Mutations in a minibinder against dUTPase

The target is dUTPase: MILSEQTFIELAGKQEVLDAKIKAANNVTDLPLRRIELYYRIELAECLNELKGDFKHWSNKPMRREAFIEELVDALHFYLSYVNHMAESYDAQDDMPGYYQEEYRYLEEGYRFYVDVLLDDEERCLKETPKHEIAISIITDMNFYSSFAKLLYLAESYGIKEQDIIDAYKRKNDINHERSDSGVY

The starting minibinder is: MEKEPLPPFLARGIRRAIKSGSLFSPEGKESLRQTMAMGLEANPSDFTKEELEIIEKILDEFR

Computed backbone of the complex, before any changes:
């Protein structure tokens, strides 16, 4: 999987700091999990839209790699925001590093399930699945672990590396910090 | 044929969907149906009695 445990834990911590700042700056005292889920799914759809001719039967345009990475990272921000908001439901505040390790293991298990475990059933294996069917499977999947794991596999199939994700996330995270500090969204 | 227990990531995802309410949407119910159609079953040790009743009630809607 193109997202390591070390990177996941680091970025989840950065997301927690950003989310706390945004909520304080905007007087947000309650953010429903279903609203974070909506934002995550919007970014999934925008990410898939960047596949162009690989997804859209009416287009011969090539996939836009930079735009795809940007939308993937936007989806990652909301994925990590959801992870952090769910931590309250598990009373995880006394061991956030342990909670992040557990959340990463669930994500990695989901990746292995669709890439490795389903390999013996080629009809369900992502490696044998057309890109438009992978896209349908991502956007219709209500499970965050499996939908994001499938998206990470799709990114890997386009040659996207972990460093591409790190660089784009940190740049977007810095922009979001600046927007929160200035009050400009 | 004996069903396999839900993998931990799927069980945890279903519990999160119950807590958030997203499992009760048409999309959430269809996602549950598709998951169980893989020959999987809810392990009683991973769910409360109430959660198991919710799961079974939703699955009965497809029978």
């Amino acid at each position: 999987m193109i997202l390591s445990e070390q990177t996941f834990i680091e970025l989840a911590g950065k997301q927690e700091v950003l989310d706390a700042k945004i909520k304080a700056a905007n007087n947000v005292t309650d953010l429903p999990l279903r609203r974070i889920e909506l934002y995550y799914r919007i970014e999934l759809a925008e990410c898939l839209n960047e596949l162009k001719g690989d997804f859209k039967h009416w287009s011969n345009k090539p996939m836009r790699r930079e735009a795809f990475i940007e939308e993937l990272v936007d989806a990652l921000h909301f994925y990590l925001s959801y992870v952090n908001h769910m931590a309250e439901s598990y009373d995880a505040q006394d061991d956030m590093p342990g909670y992040y390790q557990e959340e990463y293991r669930y994500l990695e298990e989901g990746y292995r399930f669709y890439v490795d475990v389903l390999l013996d059933d080629e009809e369900r294996c992502l490696k044998e699945t057309p890109k438009h069917e992978i896209a349908i499977s991502i956007i219709t999947d209500m499970n965050f672990y499996s939908s994001f794991a499938k998206l990470l596999y799709l990114a890997e199939s386009y040659g996207i590396k972990e460093q591409d994700i790190i660089d784009a996330y940190k740049r977007k995270n810095d922009i979001n910090h600046e927007r929160s500090d200035s009050g400009v969204y | 044929m004996e069903k396999e227990p839900l993998p931990p990531f799927l069980a945890r995802g279903i519990r999160r969907a119950i807590k958030s309410g997203s499992l009760f949407s048409p999309e959430g119910k269809e996602s549950l149906r598709q998951t169980m159609a893989m020959g999987l079953e809810a392990n009683p040790s991973d769910f409360t009695k109430e959660e198991l009743e919710i799961i079974e009630k939703i699955l009965d809607e497809f029978r």

All structures and changes in binding described here are predicted by computation, and none is measured.

Is A17Q predicted to hurt or help binding to the target? It helps greatly. Ala17, in the binder's first helix, makes no lasting contact with the target, whereas Gln17 hydrogen bonds to the backbone of Met142 in a target loop. The longer side chain and its amide probably reach a partner that a methyl group cannot. This variant becomes the parent, the best design so far, on which mutations are made.

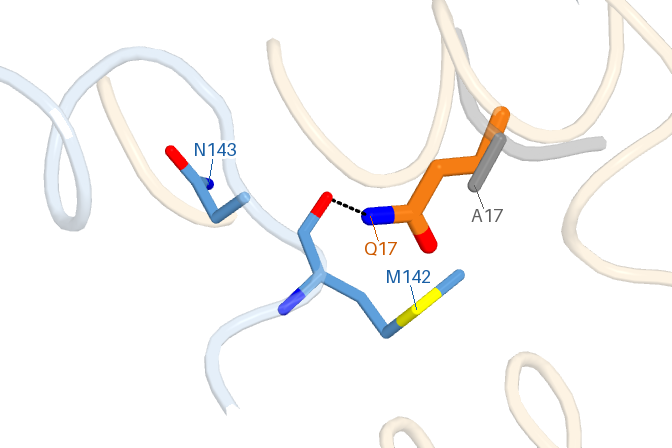
A17Q beside target Met142 and Asn143, with the old side chain in gray, the new one in orange and target residues in blue. In every panel, a dashed line is a polar contact in that particular model; the description keeps to bonds found in a majority of the models.

Is the F9M+R12E variant a poorer predicted binder than the parent? Yes, a far poorer one. In the parent's first helix, Phe9 lies against target Tyr106, Glu109, Gly110, Phe113 and Tyr114, while Arg12 forms salt bridges with target Glu102 and Glu103. The variant cannot be placed reliably on the target. Losing the ring and bringing an acid toward glutamates could both be costly, but this step cannot separate them. Neither mutation is kept.

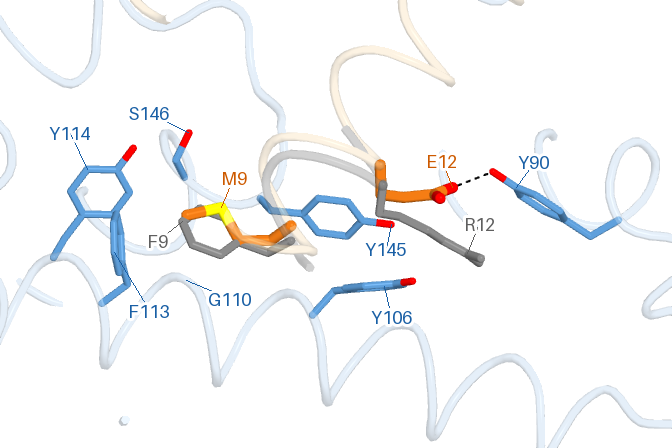
F9M+R12E among target Tyr90, Tyr106, Phe113, Tyr114 and Tyr145.

In which direction does R16I move predicted binding? Upward: it improves. Arg16, in the binder's first helix, rests against target Tyr82, Met86 and Tyr145, with a salt bridge to Glu103 and a hydrogen bond to Tyr145. Ile16 gives up both polar interactions but keeps the same packing partners, which suggests that a compact hydrophobic side chain suits this patch better than a charged one. R16I joins A17Q in the parent.

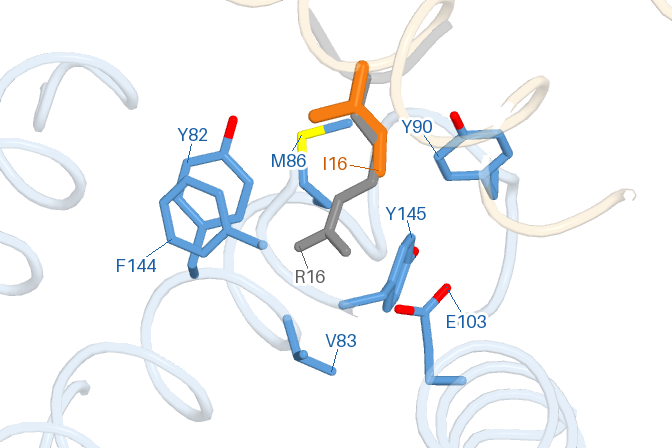
R16I near target Tyr82, Met86, Glu103 and Tyr145.

Does the P8I variant retain less predicted affinity than the parent? Yes, much less. Pro8 begins the binder's first helix and sits against target Tyr106 and Glu109. Ile8 holds no stable contact, the binder shifts, and its Lys19 loses touch with target Met86. Proline's rigid ring may both fit this surface and shape the start of the helix. Pro8 stays.

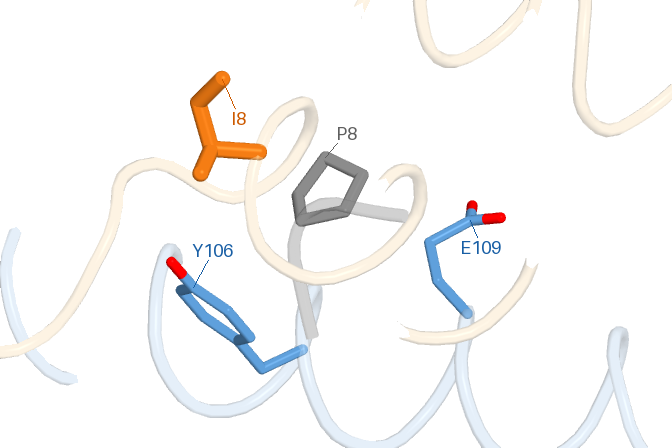
P8I beside target Tyr106 and Glu109.

Does F9D hurt or help modelled binding? It hurts severely. The binder's Phe9 nestles among target Tyr106, Glu109, Gly110, Phe113 and Tyr145, and its backbone hydrogen bonds to target Glu109 and Asn143. With Asp9, no dependable binding arrangement emerges. Aspartate probably leaves the ring's space unfilled while putting negative charge near Glu109. The parent is unchanged.

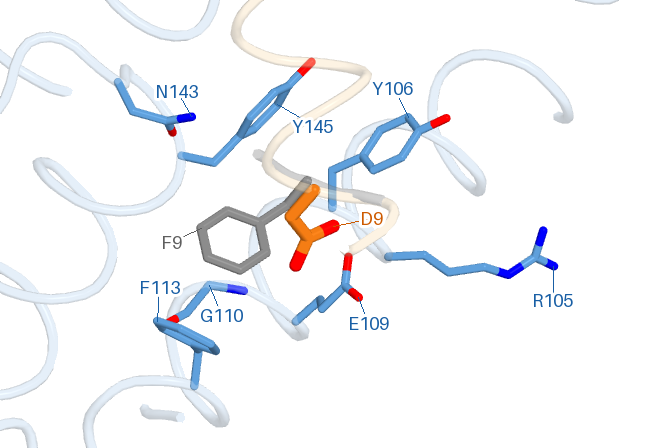
F9D laid onto the parent's pose, near target Tyr106, Glu109, Gly110 and Phe113.

Is F9I+E27N expected to bind more poorly than the parent? Yes, far more poorly. The mutations replace the binder's Phe9 ring and its Glu27, which touches target Met142 from the second helix. The variant's position is too uncertain to assign new contacts. Hydrophobicity without a flat ring may be insufficient at position 9, although E27N could share the blame. Both are dropped.

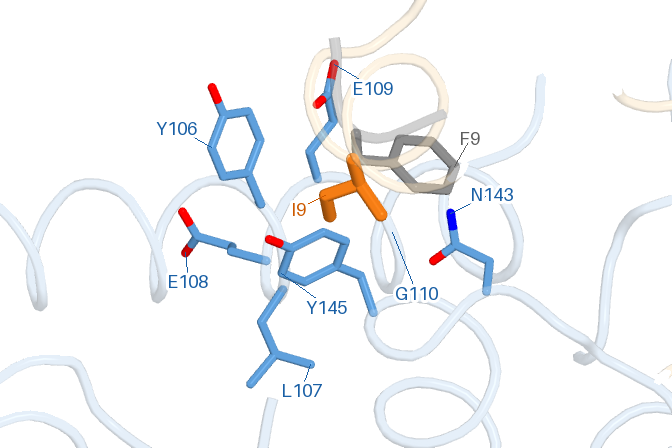
F9I laid onto the parent's pose, near target Tyr106, Glu109, Gly110 and Tyr145.

Which way does computed binding move with F9V+K19S? Downward, by a large margin. In the parent, Phe9 covers target Gly110 and its aromatic neighbors, and Lys19, farther along the first helix, leans on target Met86 and Ser89. Both replacements are shorter and may fall short of these surfaces, but there is no trustworthy complex to confirm this or to divide the loss between them. The parent stands.

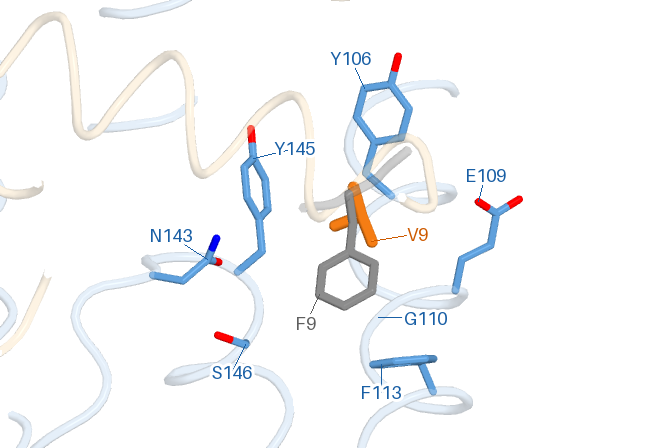
F9V among target Tyr106, Gly110, Phe113 and Tyr145.

Does the F9N variant retain less modelled affinity than the parent? Yes, far less. Asparagine replaces the binder's ring between target Tyr106, Phe113 and Tyr145, and the variant finds no convincing placement. Because asparagine is neutral, charge repulsion cannot be the whole explanation at position 9. Loss of the broad nonpolar ring is a likelier common cause. Phe9 is retained.

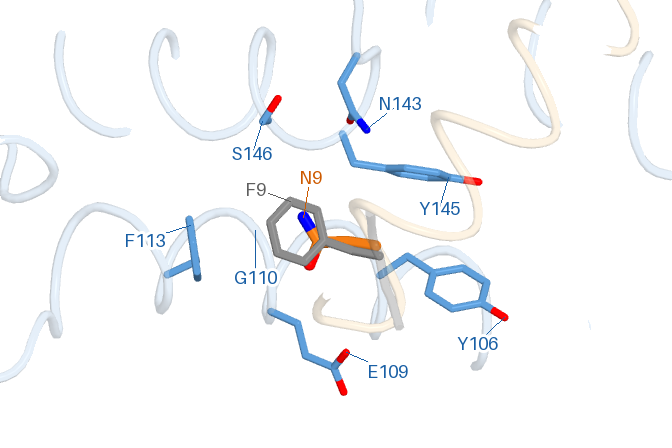
F9N among target Tyr106, Glu109, Phe113 and Tyr145.

Is F9E+S22Q predicted to hurt or help binding? It hurts greatly. The parent's Ser22 lies in the loop after the first helix and touches target Arg34, apart from the aromatic site holding binder Phe9. Neither new residue can be located reliably. A charged group in place of the ring could account for the loss, leaving the effect of Gln22 unknown. Neither is carried forward.

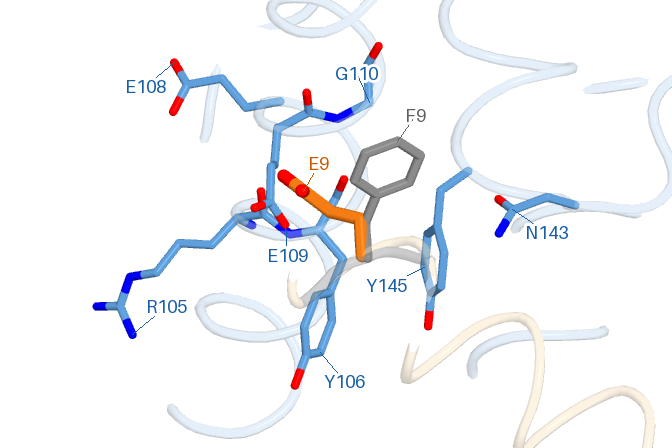
F9E laid onto the parent's pose, near target Tyr106, Glu109, Gly110 and Tyr145.

Is the Q17I variant a poorer computed binder than the parent? Yes, much poorer. The binder's Gln17 hydrogen bonds to the backbone of target Met142, which an isoleucine side chain cannot do, and the variant has no well-defined bound position. Isoleucine suits neighboring position 16, but position 17 appears to need a polar tip. Gln17 stays.

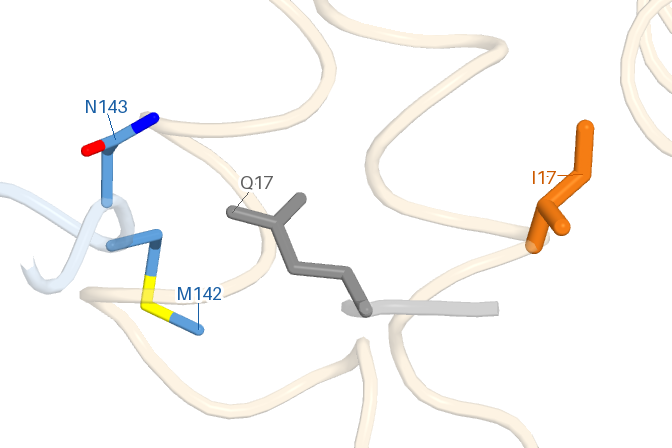
Q17I laid onto the parent's pose, beside target Met142 and Asn143.

In which direction does S20F shift expected binding? Sharply downward. Ser20, at the end of the binder's first helix, fits against target Leu33. With Phe20, the complex becomes too uncertain to read. A leucine neighbor might seem to invite a hydrophobic partner, but there may simply be too little room for a ring. The mutation is set aside.

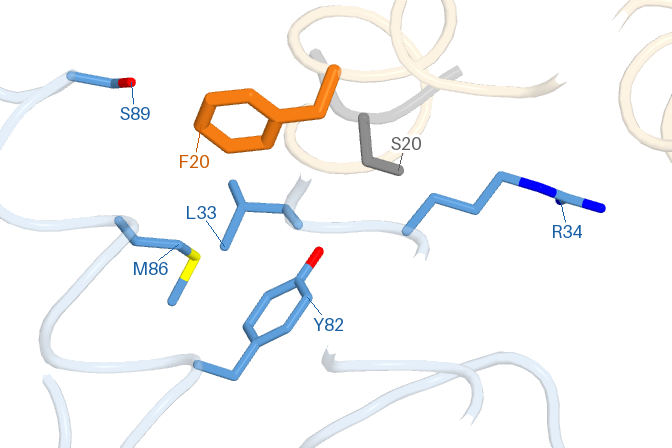
S20F near target Leu33, Arg34, Tyr82 and Met86.

Does F9T+I16L retain less predicted affinity than the parent? Yes, a great deal less. Threonine removes the binder's Phe9 ring, while leucine reshapes the side chain facing target Tyr82, Met86 and Tyr145. No reliable placement results. The other variants at position 9 make F9T the likelier cause, so this step says little about leucine at position 16. The parent keeps Phe9 and Ile16.

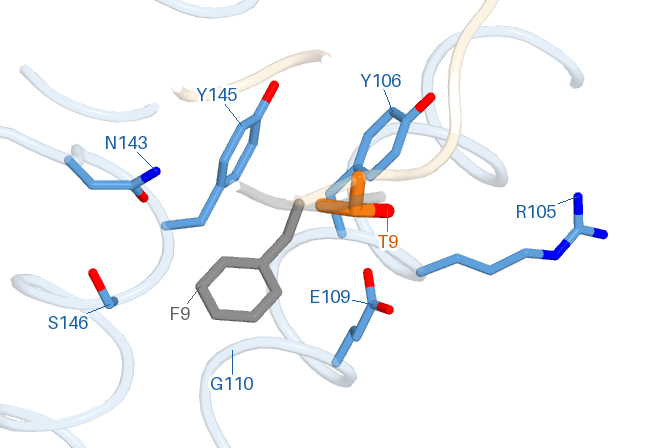
F9T laid onto the parent's pose, near target Tyr106, Glu109, Gly110 and Tyr145.

Does P8R hurt or help computed binding? It hurts badly. The binder's Pro8 touches target Tyr106 and Glu109, and arginine could in principle pair with that glutamate, yet the variant settles into no credible complex. Together with P8I, this suggests that proline's compact shape and constrained backbone are what suit this position. The parent is unchanged.

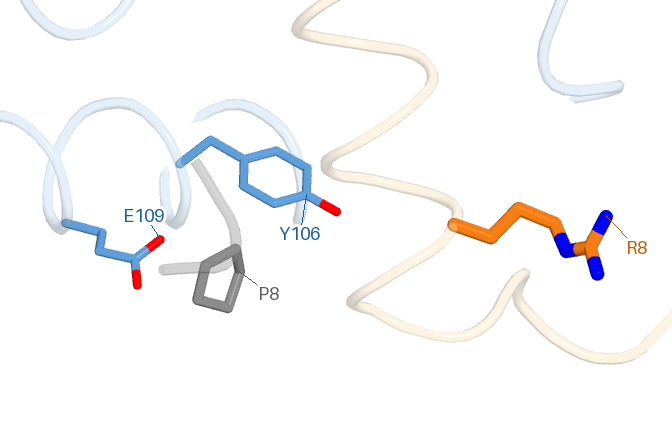
P8R laid onto the parent's pose, beside target Tyr106 and Glu109.

Is the P7I variant predicted to be a poorer binder than the parent? Yes, far poorer. Pro7, in the loop leading into the binder's first helix, rests on target Phe113. Isoleucine is also nonpolar, but with it the binder cannot be positioned with confidence. Proline may help hold this loop in shape, though the contacts alone do not explain so large a loss. Pro7 remains.

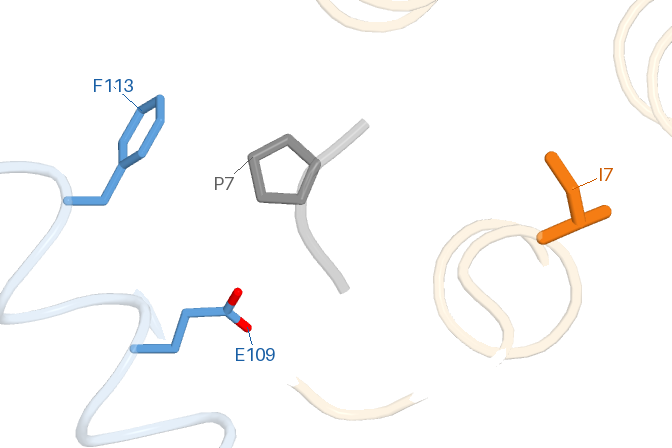
P7I laid onto the parent's pose, beside target Glu109 and Phe113.

Which way does modelled binding go with P7Y+L10H? Downward: it deteriorates. Binder Tyr7 keeps proline's contact with target Phe113, and His10 presses on that ring from the first helix, where Leu10 only grazes it and target Asn143. Binder Phe9 gains packing against target Asn143 and Ser146, while binder Lys19 loses target Met86. Added contacts evidently need not mean a better fit, and neither mutation can be singled out. Both are discarded.

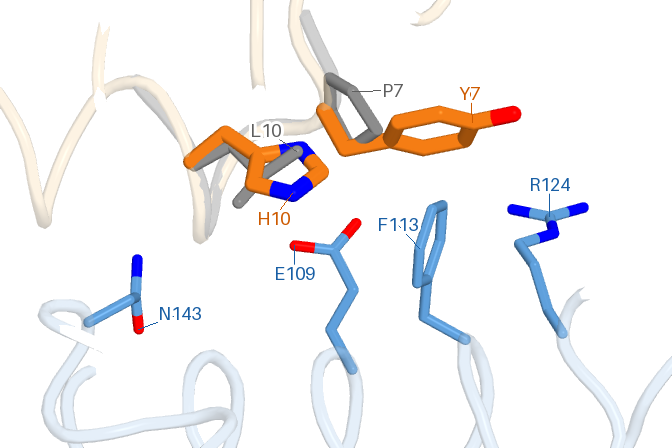
P7Y+L10H near target Glu109, Phe113, Arg124 and Asn143.

Does F9E+S22D retain less expected affinity than the parent? Yes, far less. Replacing binder Ser22 with aspartate puts an opposite charge near target Arg34, but the variant gives no dependable structure in which to look for a salt bridge. Any benefit there is probably overwhelmed by removing the binder's Phe9 ring from its aromatic site. The parent stands.

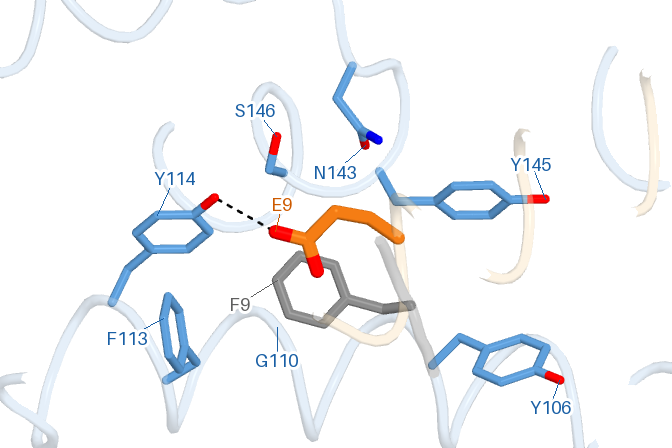
F9E among target Tyr106, Gly110, Phe113, Tyr114 and Tyr145.

Is S25T+L40F predicted to hurt or help binding? It helps. Both positions lie in binder loops. Ser25 brushes target Met142, and Thr25 makes only glancing contact with Met142 and Arg34. Leu40 has no persistent partner, whereas Phe40 settles against target Phe113. Binder Lys19 also trades target Met86 for Tyr90. The new aromatic pairing is a plausible contributor, but neither mutation is tested alone. Both enter the parent.

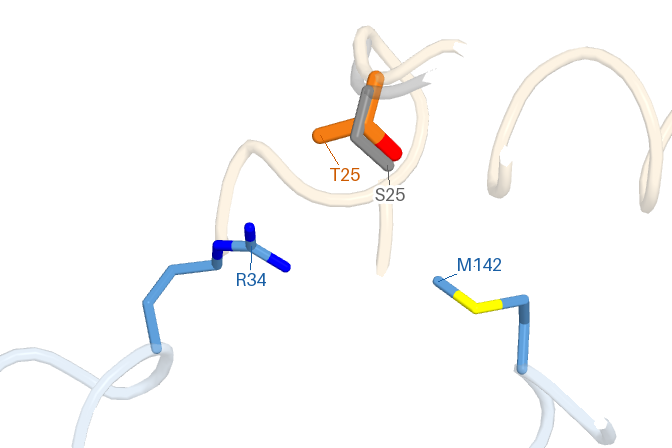
S25T beside target Arg34 and Met142.

Is the L10P variant a poorer modelled binder than the parent? Yes, much poorer. Binder Leu10 lightly touches target Phe113 and Asn143, and Pro10 grazes only Asn143. Binder Leu6 gains contact with target Glu102 and Arg105, as does binder Pro7 with target Tyr106, but binder Pro8 and Lys19 lose target Glu109 and Tyr90, respectively. Another proline here probably distorts the start of the helix around Phe9. The mutation is not kept.

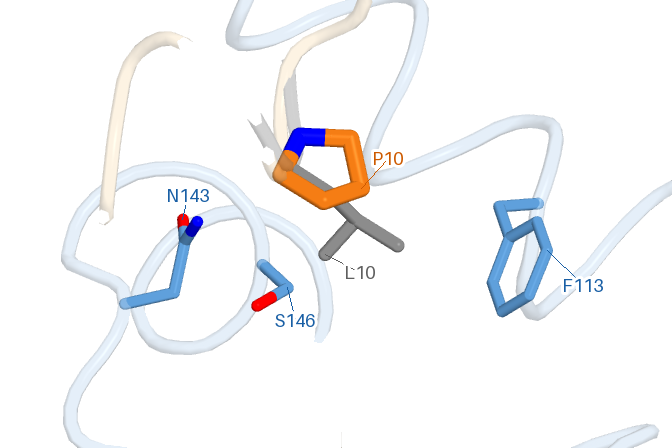
L10P near target Phe113, Asn143 and Ser146.

The best design overall carries R16I+A17Q+S25T+L40F and is predicted to bind far better than the starting minibinder, with a confidently modelled interface. Its sequence is: MEKEPLPPFLARGIRIQIKSGSLFTPEGKESLRQTMAMGFEANPSDFTKEELEIIEKILDEFR

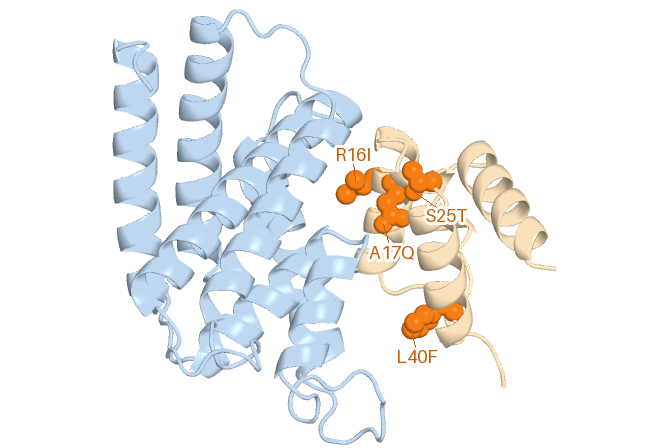
The final complex, with the target in pale blue, the binder in pale orange and side chains that differ from the start as orange spheres.

Against this target, the predictions favor an interface carried mainly by the binder's first helix. They favor prolines at positions 7 and 8, then phenylalanine at 9, lying over target Gly110 among Tyr106, Phe113 and Tyr145. Every variant lacking that ring fares far worse, although only aspartate and asparagine are tested alone and no other aromatic residue is tried.

Farther along, the favored design keeps Arg12 paired with target Glu103. Position 16 does better with hydrophobic isoleucine than with arginine against target Tyr82, Met86, Tyr90 and Tyr145. Position 17 favors glutamine, which can hydrogen bond to the backbone of target Met142, and position 20 favors small serine beside target Leu33. Binder Thr25 and Phe40 are favored as a pair, with Phe40 joining binder Pro7 and Met38 around target Phe113.

The predictions argue against replacing either of those prolines, putting a small or polar residue at position 9, adding proline at 10, exchanging the amide at 17 for a branched hydrocarbon, or crowding position 20 with a ring.